The target is holo-[acyl-carrier-protein] synthase from Streptomyces.

Target sequence: MRIGVDILEKARFERIAAKDRWIRALFTERELEPISAYSPGRTSEYLAGRFSAKEAIAKVLGVGFLGRMKWRDIEVLRLSPSGKPYVLLHRFARTRANELKVGTVEVSISHQPTVVVAFAVGQRACACGQHGESRHGLAGWSRTGPSDARPAPDTSSGVPGGEPRSARSSISEVFSAT

Starting minibinder sequence: NFEAEFEISDEELEEVADSDDIELVRKYYEFMKKKLEKFIEEAKSNEEMSYEKFERFYSDLSFFITLIRIMLFALE

Here is the predicted structure of the unmutated complex.
Amino acid sequence: MRIGVDILEKARFERIAAKDRWIRALFTERELEPISAYSPGRTSEYLAGRFSAKEAIAKVLGVGFLGRMKWRDIEVLRLSPSGKPYVLLHRFARTRANELKVGTVEVSISHQPTVVVAFAVGQRACACGQHGESRHGLAGWSRTGPSDARPAPDTSSGVPGGEPRSARSSISEVFSAT
Amino acid sequence: NFEAEFEISDEELEEVADSDDIELVRKYYEFMKKKLEKFIEEAKSNEEMSYEKFERFYSDLSFFITLIRIMLFALE
């Protein structure tokens, strides 16, 4: 079992959230989809929680961002209808988790007026492999949550499957050296 | 004088945040990493440095460096 914790001042995240281009660099279209129904305040809180969750997950994986692992390699989505966060690891984040024998990653996010806390747990991968597969993505087990009757997200929206290999591999190494 | 060297002004943040010049932002990133290293060295020898003051400056410098990394990623 591996753990990671992150504490984030909401005011700091608001500086990051000031630029739409930065938000798109941090989050996938699927992660952003729920915010169309949110007030500005709830949007900021939701995104701050996901940012903190990605930091906590990075600690579980023992790697930082701006190296080989990109922010969008970690998705923290919402189970419908419960709203519970669930984690998908892509590209290098999945590769790194496999190296560490981490199967699933669970997160819990707690909000206070000025801070958000994210806690991540990486579970050891089952030797059989079936244990982890049968457990994640069980959205139908939750009770019906708030009546969010919005249509399902457009799965054809072209969620980026991966960013192009950057000619900046050496630059990634510079940023990861912090 | 210590505060003047390691304080990050709102004007500084805004200028960097609005930049579209990736080469300049890269140079500024390296400059800020060196500033953090210098802060750590000077803090080690500063007997008057409270733990709270160290944590404040370290946290602010680290956050600004993180912001610059996000900017570089977004510009690439």

Every structure here is computed, and each statement about binding is a prediction drawn from the modelled interface, not a measurement.

The first round made Y29V+F63Q, in helices 3 and 4 of the binder. The starting design could not be placed reliably on the target, so neither aromatic residue had known partners. Predicted affinity decreased. The variant could not be placed either, leaving no contacts to explain the difference, and the starting sequence remained the working design.

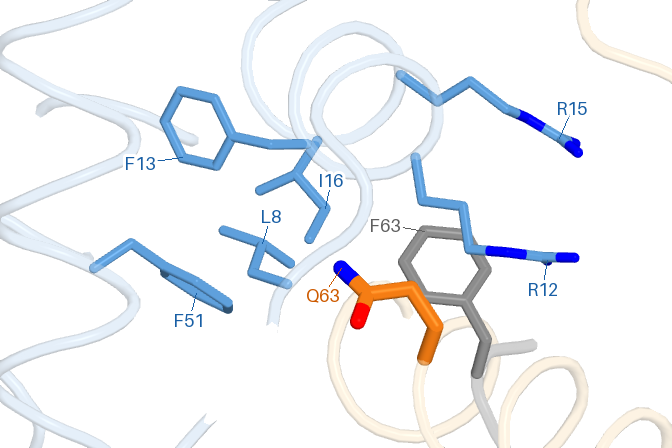
F63Q near the target's R12, R15 and I16, with the old side chain in gray, the new one in orange and target residues in blue. The close-ups each come from a single predicted structure, whose polar contacts are dashed; the text goes by what most predictions agree on, which may be fewer bonds.

Next came F31Y+F73D, which replaced a phenylalanine in each of the same helices, again with no known partners. The modelled interaction got much stronger, and this became the working design. The binder now had a defined position, with D73 forming a salt bridge to the target's K70 and Y31 making no consistent contact. An acid opposite that lysine plausibly helped fix the orientation, although the two mutations were never tested separately.

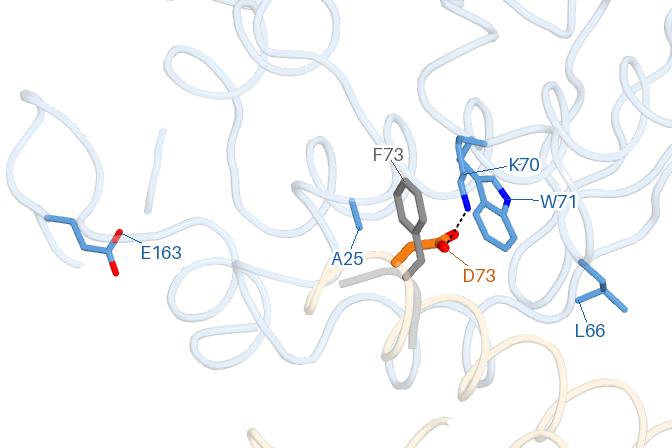
F73D with the target's L66, K70 and W71.

L67I altered a helix 4 leucine that rested against the target's I16 and W22. It was predicted to impair binding severely, and the leucine was kept. The model no longer settled on a binding mode. Isoleucine is just as hydrophobic but branches closer to the backbone, so this patch probably selects for shape as well as greasiness.

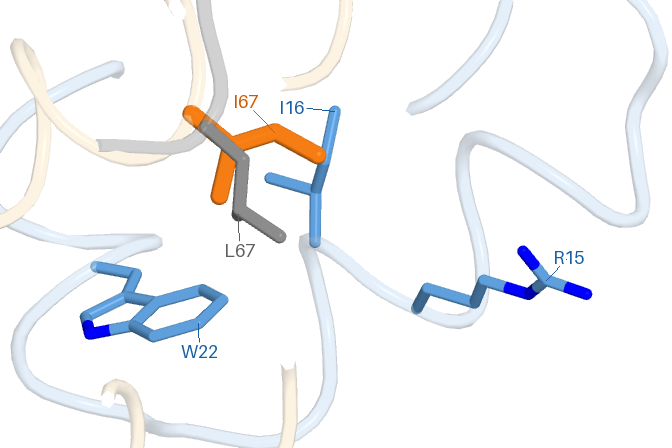
L67I beside the target's R15, I16 and W22.

F63Y+R69E changed two more helix 4 residues. F63 lay against the target's R12, R15 and I16, while R69 lay along the target's L66 and W71, near the similarly charged K70. Predicted affinity fell sharply, and the pair was dropped. No reliable complex remained to inspect. A glutamate near a lysine looks attractive on paper, but it may have sacrificed the arginine's packing, or the tyrosine hydroxyl may not have fitted.

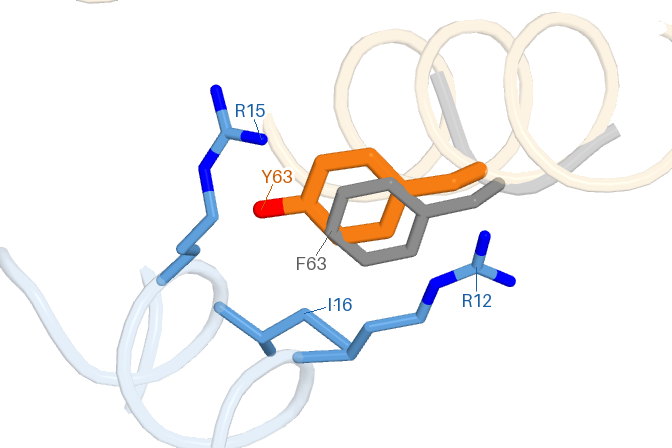
F63Y overlaid on the earlier complex, with the target's R12, R15 and I16.

R69Q+I70R replaced that same arginine along with its neighbour I70, which nestled among the target's I16, W22, L26 and W71. The modelled interaction became far weaker, so the working design stood. The binder lost its defined placement. Pushing a long, charged side chain into a hydrophobic hollow is a likely cause, though the loss of R69 may have contributed.

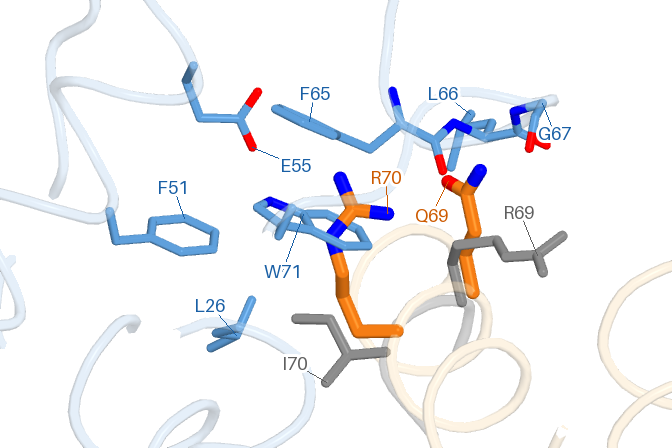
R69Q+I70R overlaid on the earlier complex, with the target's L26, F51, L66 and W71.

In D20E+R69L, the binder's loop residue D20, then salt-bridged to the target's R21, was lengthened, and R69 was exchanged at its site on the target's L66 and W71. The pair was predicted to impair binding greatly and was discarded. Again the docking was uncertain. Since D20E preserved the charge, suspicion falls on R69L, which would suggest that hydrophobic bulk alone cannot replace the arginine.

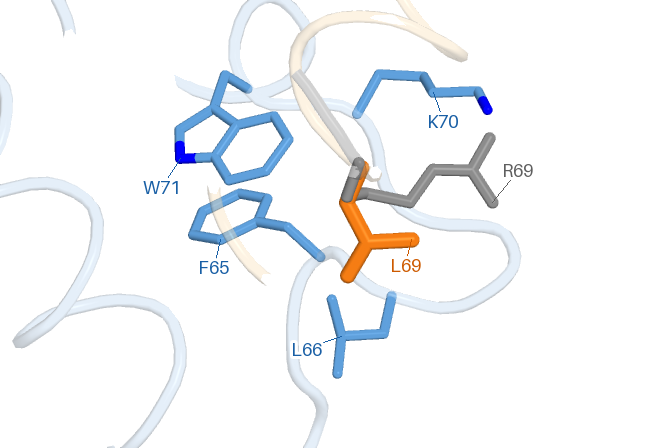
R69L overlaid on the earlier complex, with the target's F65, L66, K70 and W71.

D10E added a methylene to a helix 2 acid that formed a salt bridge with the target's R15. Predicted affinity increased, and the mutation joined the working design. E10 kept the bridge, and elsewhere the binder's R69 gained hydrogen bonds to the backbone of the target's L66 and G67. The extra reach may have let the binder seat better against that loop while still holding R15.

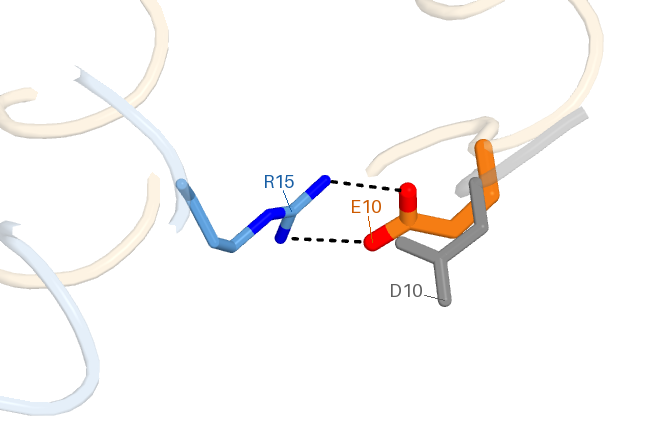
D10E and the target's R15.

R69N then shortened the arginine that made those backbone bonds and leaned on the target's L66 and W71. The modelled interaction weakened, and R69 stayed. In a somewhat repositioned binder, N69 still touched the target's L66 and hydrogen-bonded to W71 and the F65 backbone, but the bonds to L66 and G67 were gone. Asparagine is probably too short to lie across this surface as arginine does, and removing the positive charge near the target's K70 did not make up for that.

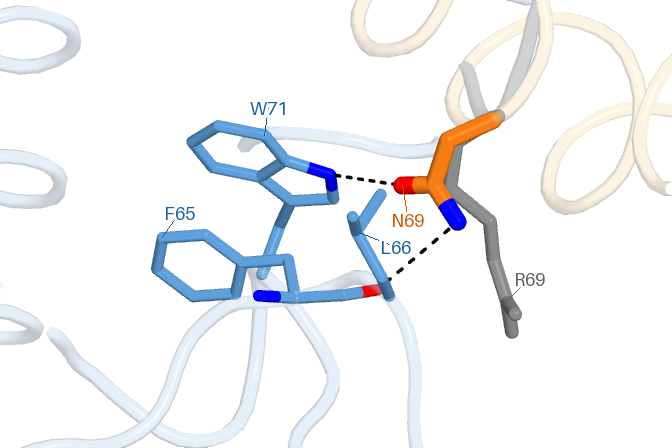
R69N with the target's F65, L66 and W71.

I70Q+A74R acted on adjacent turns of helix 4, where I70 filled the hollow lined by the target's I16, W22, L26 and W71, and A74 sat against the target's R21 and W22. Predicted affinity dropped steeply, and neither was retained. The model gave no dependable arrangement. Glutamine would bring a polar group into the hollow, and arginine would put bulk and positive charge beside the target's R21. Either could account for the loss.

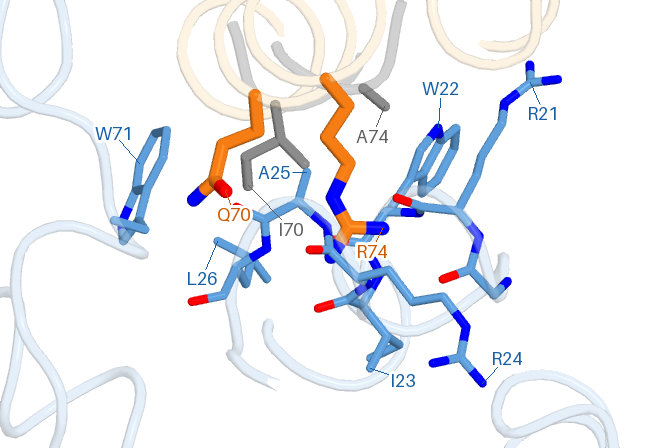
I70Q+A74R overlaid on the earlier complex, with the target's R21, W22, L26 and W71.

The following round, F63R+E76T, removed the ring lying on the target's R12, R15 and I16, together with the terminal glutamate that paired with the target's K70. A large loss of binding was predicted, leaving the working design unchanged. The complex was again ill-defined. An arginine facing the target's arginines should be repelled, and threonine cannot form a salt bridge, so both mutations may have been costly.

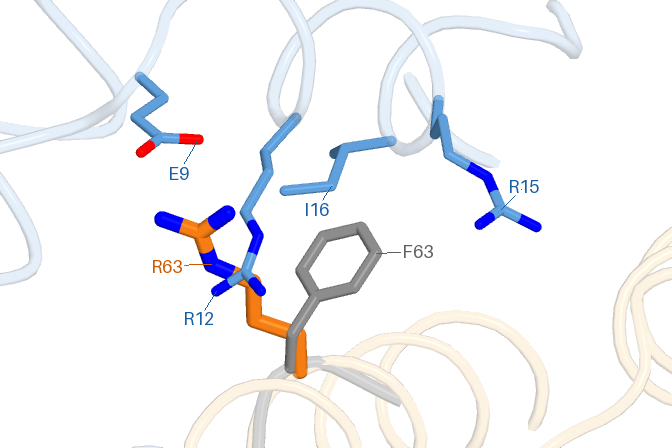
F63R overlaid on the earlier complex, with the target's E9, R12, R15 and I16.

R69K+M71H exchanged the arginine bound to the target's L66–G67 loop and a methionine touching the target's W22. Predicted affinity was essentially unchanged, and the pair was not adopted. The binder moved, with K69 touching the target's L66 and bonding to the F65 backbone, while H71 both contacted and hydrogen-bonded to W22. The binder's E12 and E15 gained contacts with the target's R168, S170 and I171, but its F64 and L67 lost the target's R15 and W22, respectively. Gains and losses seem to have cancelled, and lysine may be long enough to stand in for arginine.

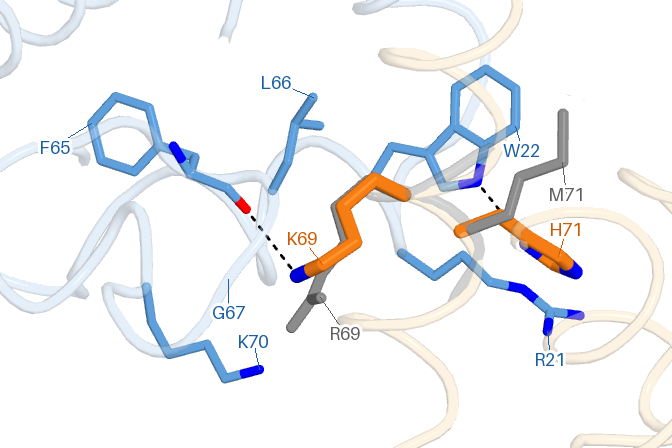
R69K+M71H with the target's W22, F65, L66 and K70.

K44Q neutralized a helix 3 lysine that had no regular partner on the target. The modelled interaction was about as strong as before, and K44 remained. Q44 made no lasting contact either, as expected away from the interface, although the binder moved and its R69 lost touch with the target's W71.

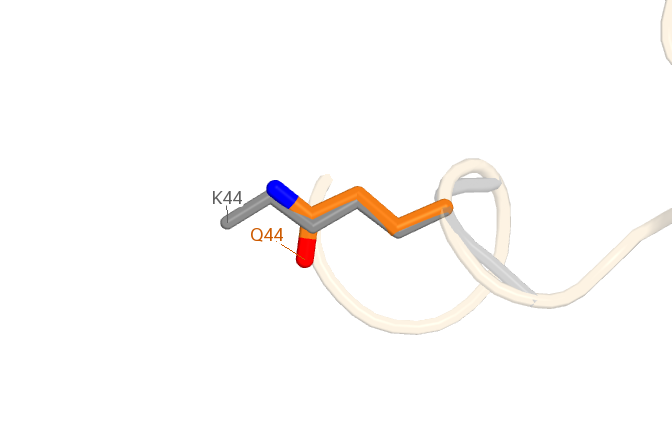
K44Q, with no target residue near enough to draw.

D60E lengthened the helix 4 acid that paired with the target's R12. It was predicted neither to improve nor to impair binding, and was set aside. E60 kept the salt bridge. As the binder adjusted, its L67 traded the target's W22 for R15, its F64 left the target's R15, and its R69 gained a bond to the target's F65 backbone. The flexible R12 can apparently accommodate an acid of either length.

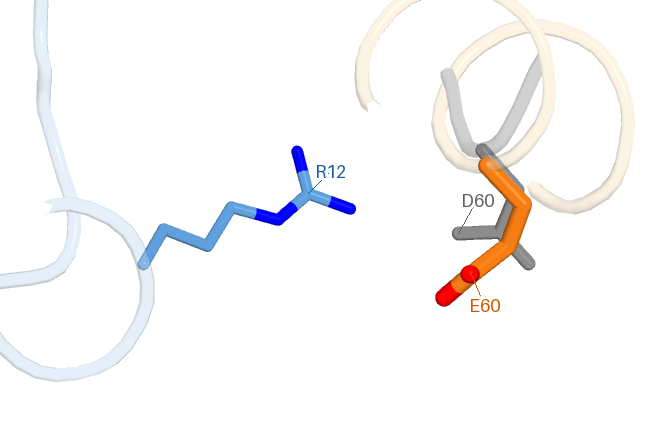
D60E and the target's R12.

S62K+I65V changed a helix 4 serine with no persistent contact and an isoleucine that touched the target's L66. The modelled interaction got stronger, and both mutations entered the working design. K62 and V65 now both lay against that leucine. The binder's K33 gained a hydrogen bond to the target's L66 backbone and R69 one to the F65 backbone, while the binder's F64 lost contact with the target's R15. The smaller valine may have let the loop come closer as the lysine's aliphatic stem covered it, but their separate contributions are unknown.

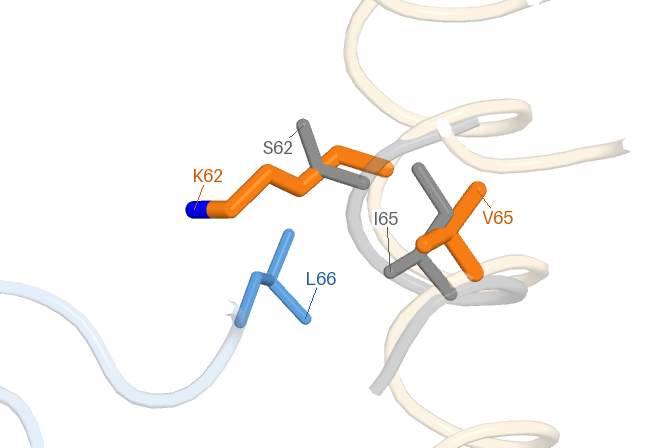
S62K+I65V around the target's L66.

D18E extended a helix 2 aspartate that was salt-bridged to the target's K19. Predicted affinity held level, so D18 was kept. The binder shifted and E18 made the same bridge, suggesting that the added reach offered nothing here.

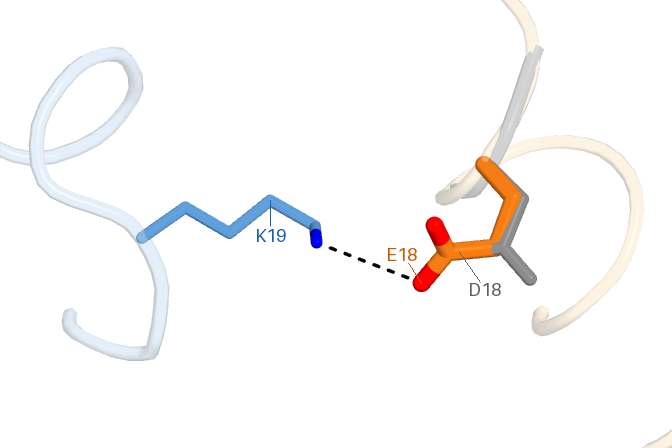
D18E and the target's K19.

D20K+T66G reversed the charge of the binder's D20, which by now had no stable contact, and removed the helix 4 threonine side chain that rested on the target's W71. This was predicted to impair binding and was not carried forward. K20 found no partner, and G66 only grazed the target's L66. In the displaced binder, F64 regained the target's R15, but K33 and K62 lost the target's L66 and R69 lost W71. Glycine is the likelier cause, since it leaves a gap and tends to destabilize helices, though it was not tested alone.

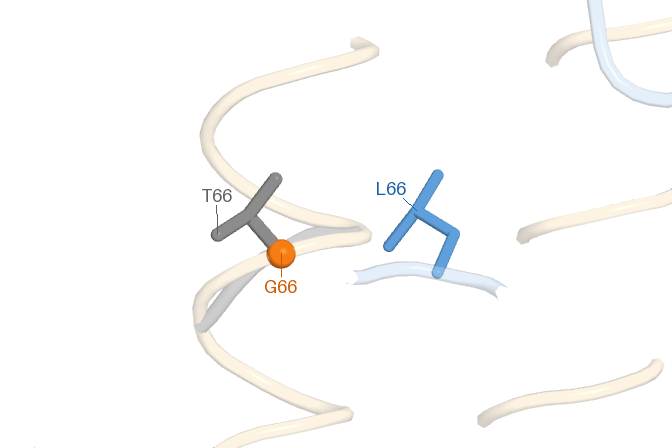
T66G near the target's L66.

D60N took the charge off the aspartate paired with the target's R12. The modelled interaction showed little change, and the aspartate stayed. With some movement of the binder, N60 hydrogen-bonded to the same arginine. Taken with D60E, this suggests that a hydrogen-bond acceptor is sufficient there.

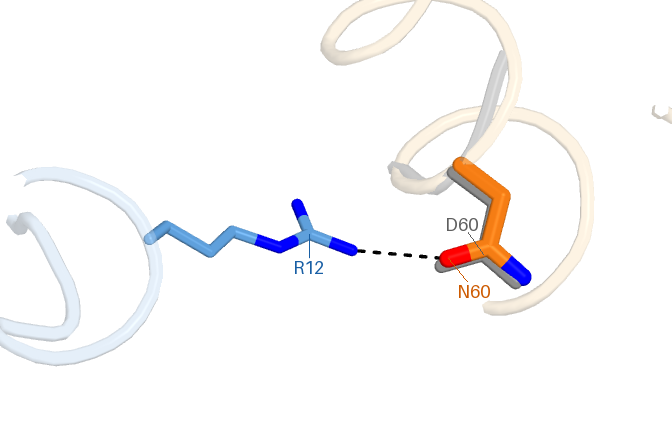
D60N and the target's R12.

E48K reversed the charge of a binder loop residue with no sustained contact. Predicted affinity stayed about the same, and the mutation was left out. The binder's position changed, but K48 did not engage the target either, presumably being too distant to matter.

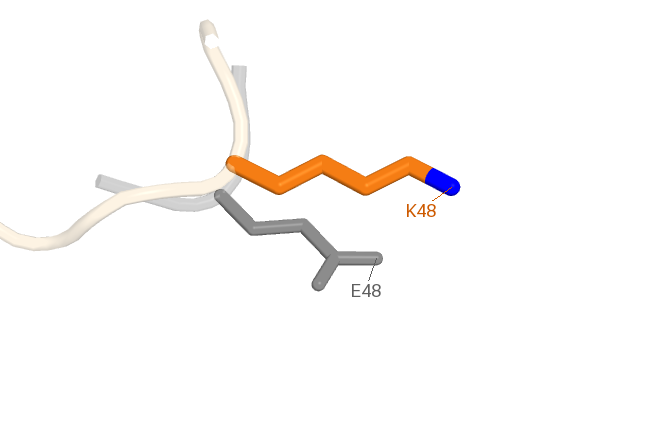
E48K, with no target residue near enough to draw.

The best design overall was the one reached with S62K+I65V, which also carried F31Y+F73D and D10E. It had a confidently modelled interface and a far higher predicted affinity than the starting design.

Final sequence: NFEAEFEISEEELEEVADSDDIELVRKYYEYMKKKLEKFIEEAKSNEEMSYEKFERFYSDLKFFVTLIRIMLDALE

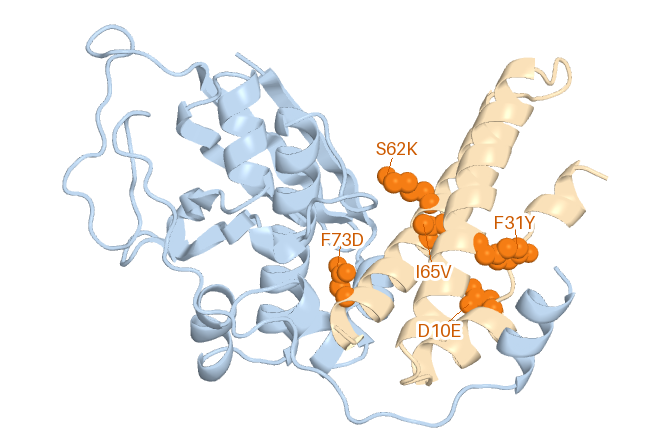
The final complex, with the target in pale blue, the binder in pale orange and side chains that differ from the start as orange spheres.

The predictions favor a binder that lays a closely fitted hydrophobic face of helix 4 across the target's I16, W22, L26 and W71. That means phenylalanine at binder position 63, leucine at 67, isoleucine at 70, threonine at 66 and a small alanine at 74, although only L67 was tested alone. Beside this core, the target's F65–G67 loop is best met by a long hydrogen-bond donor at 69, arginine or perhaps lysine, with K33 also bonding to its backbone and K62 and V65 covering the target's L66. The binder's E15, V16, L24, K27, Y28 and Y31 form a further patch on the target's I171 and F175, whose importance was not isolated.

Around the rim, the models favor acids facing the target's basic residues: binder D73 and E76 at K70, glutamate in preference to aspartate at position 10 opposite R15, and either acid at 18 opposite K19. Position 60, facing the target's R12, accepts an acid or asparagine, while the substitutions at 44 and 48 made little difference. The predictions argue against polar or charged groups in the hydrophobic core, isoleucine at 67, glycine at 66, added positive charge against the target's arginines, and shortening R69 to a neutral or acidic residue merely because it sits near the target's K70.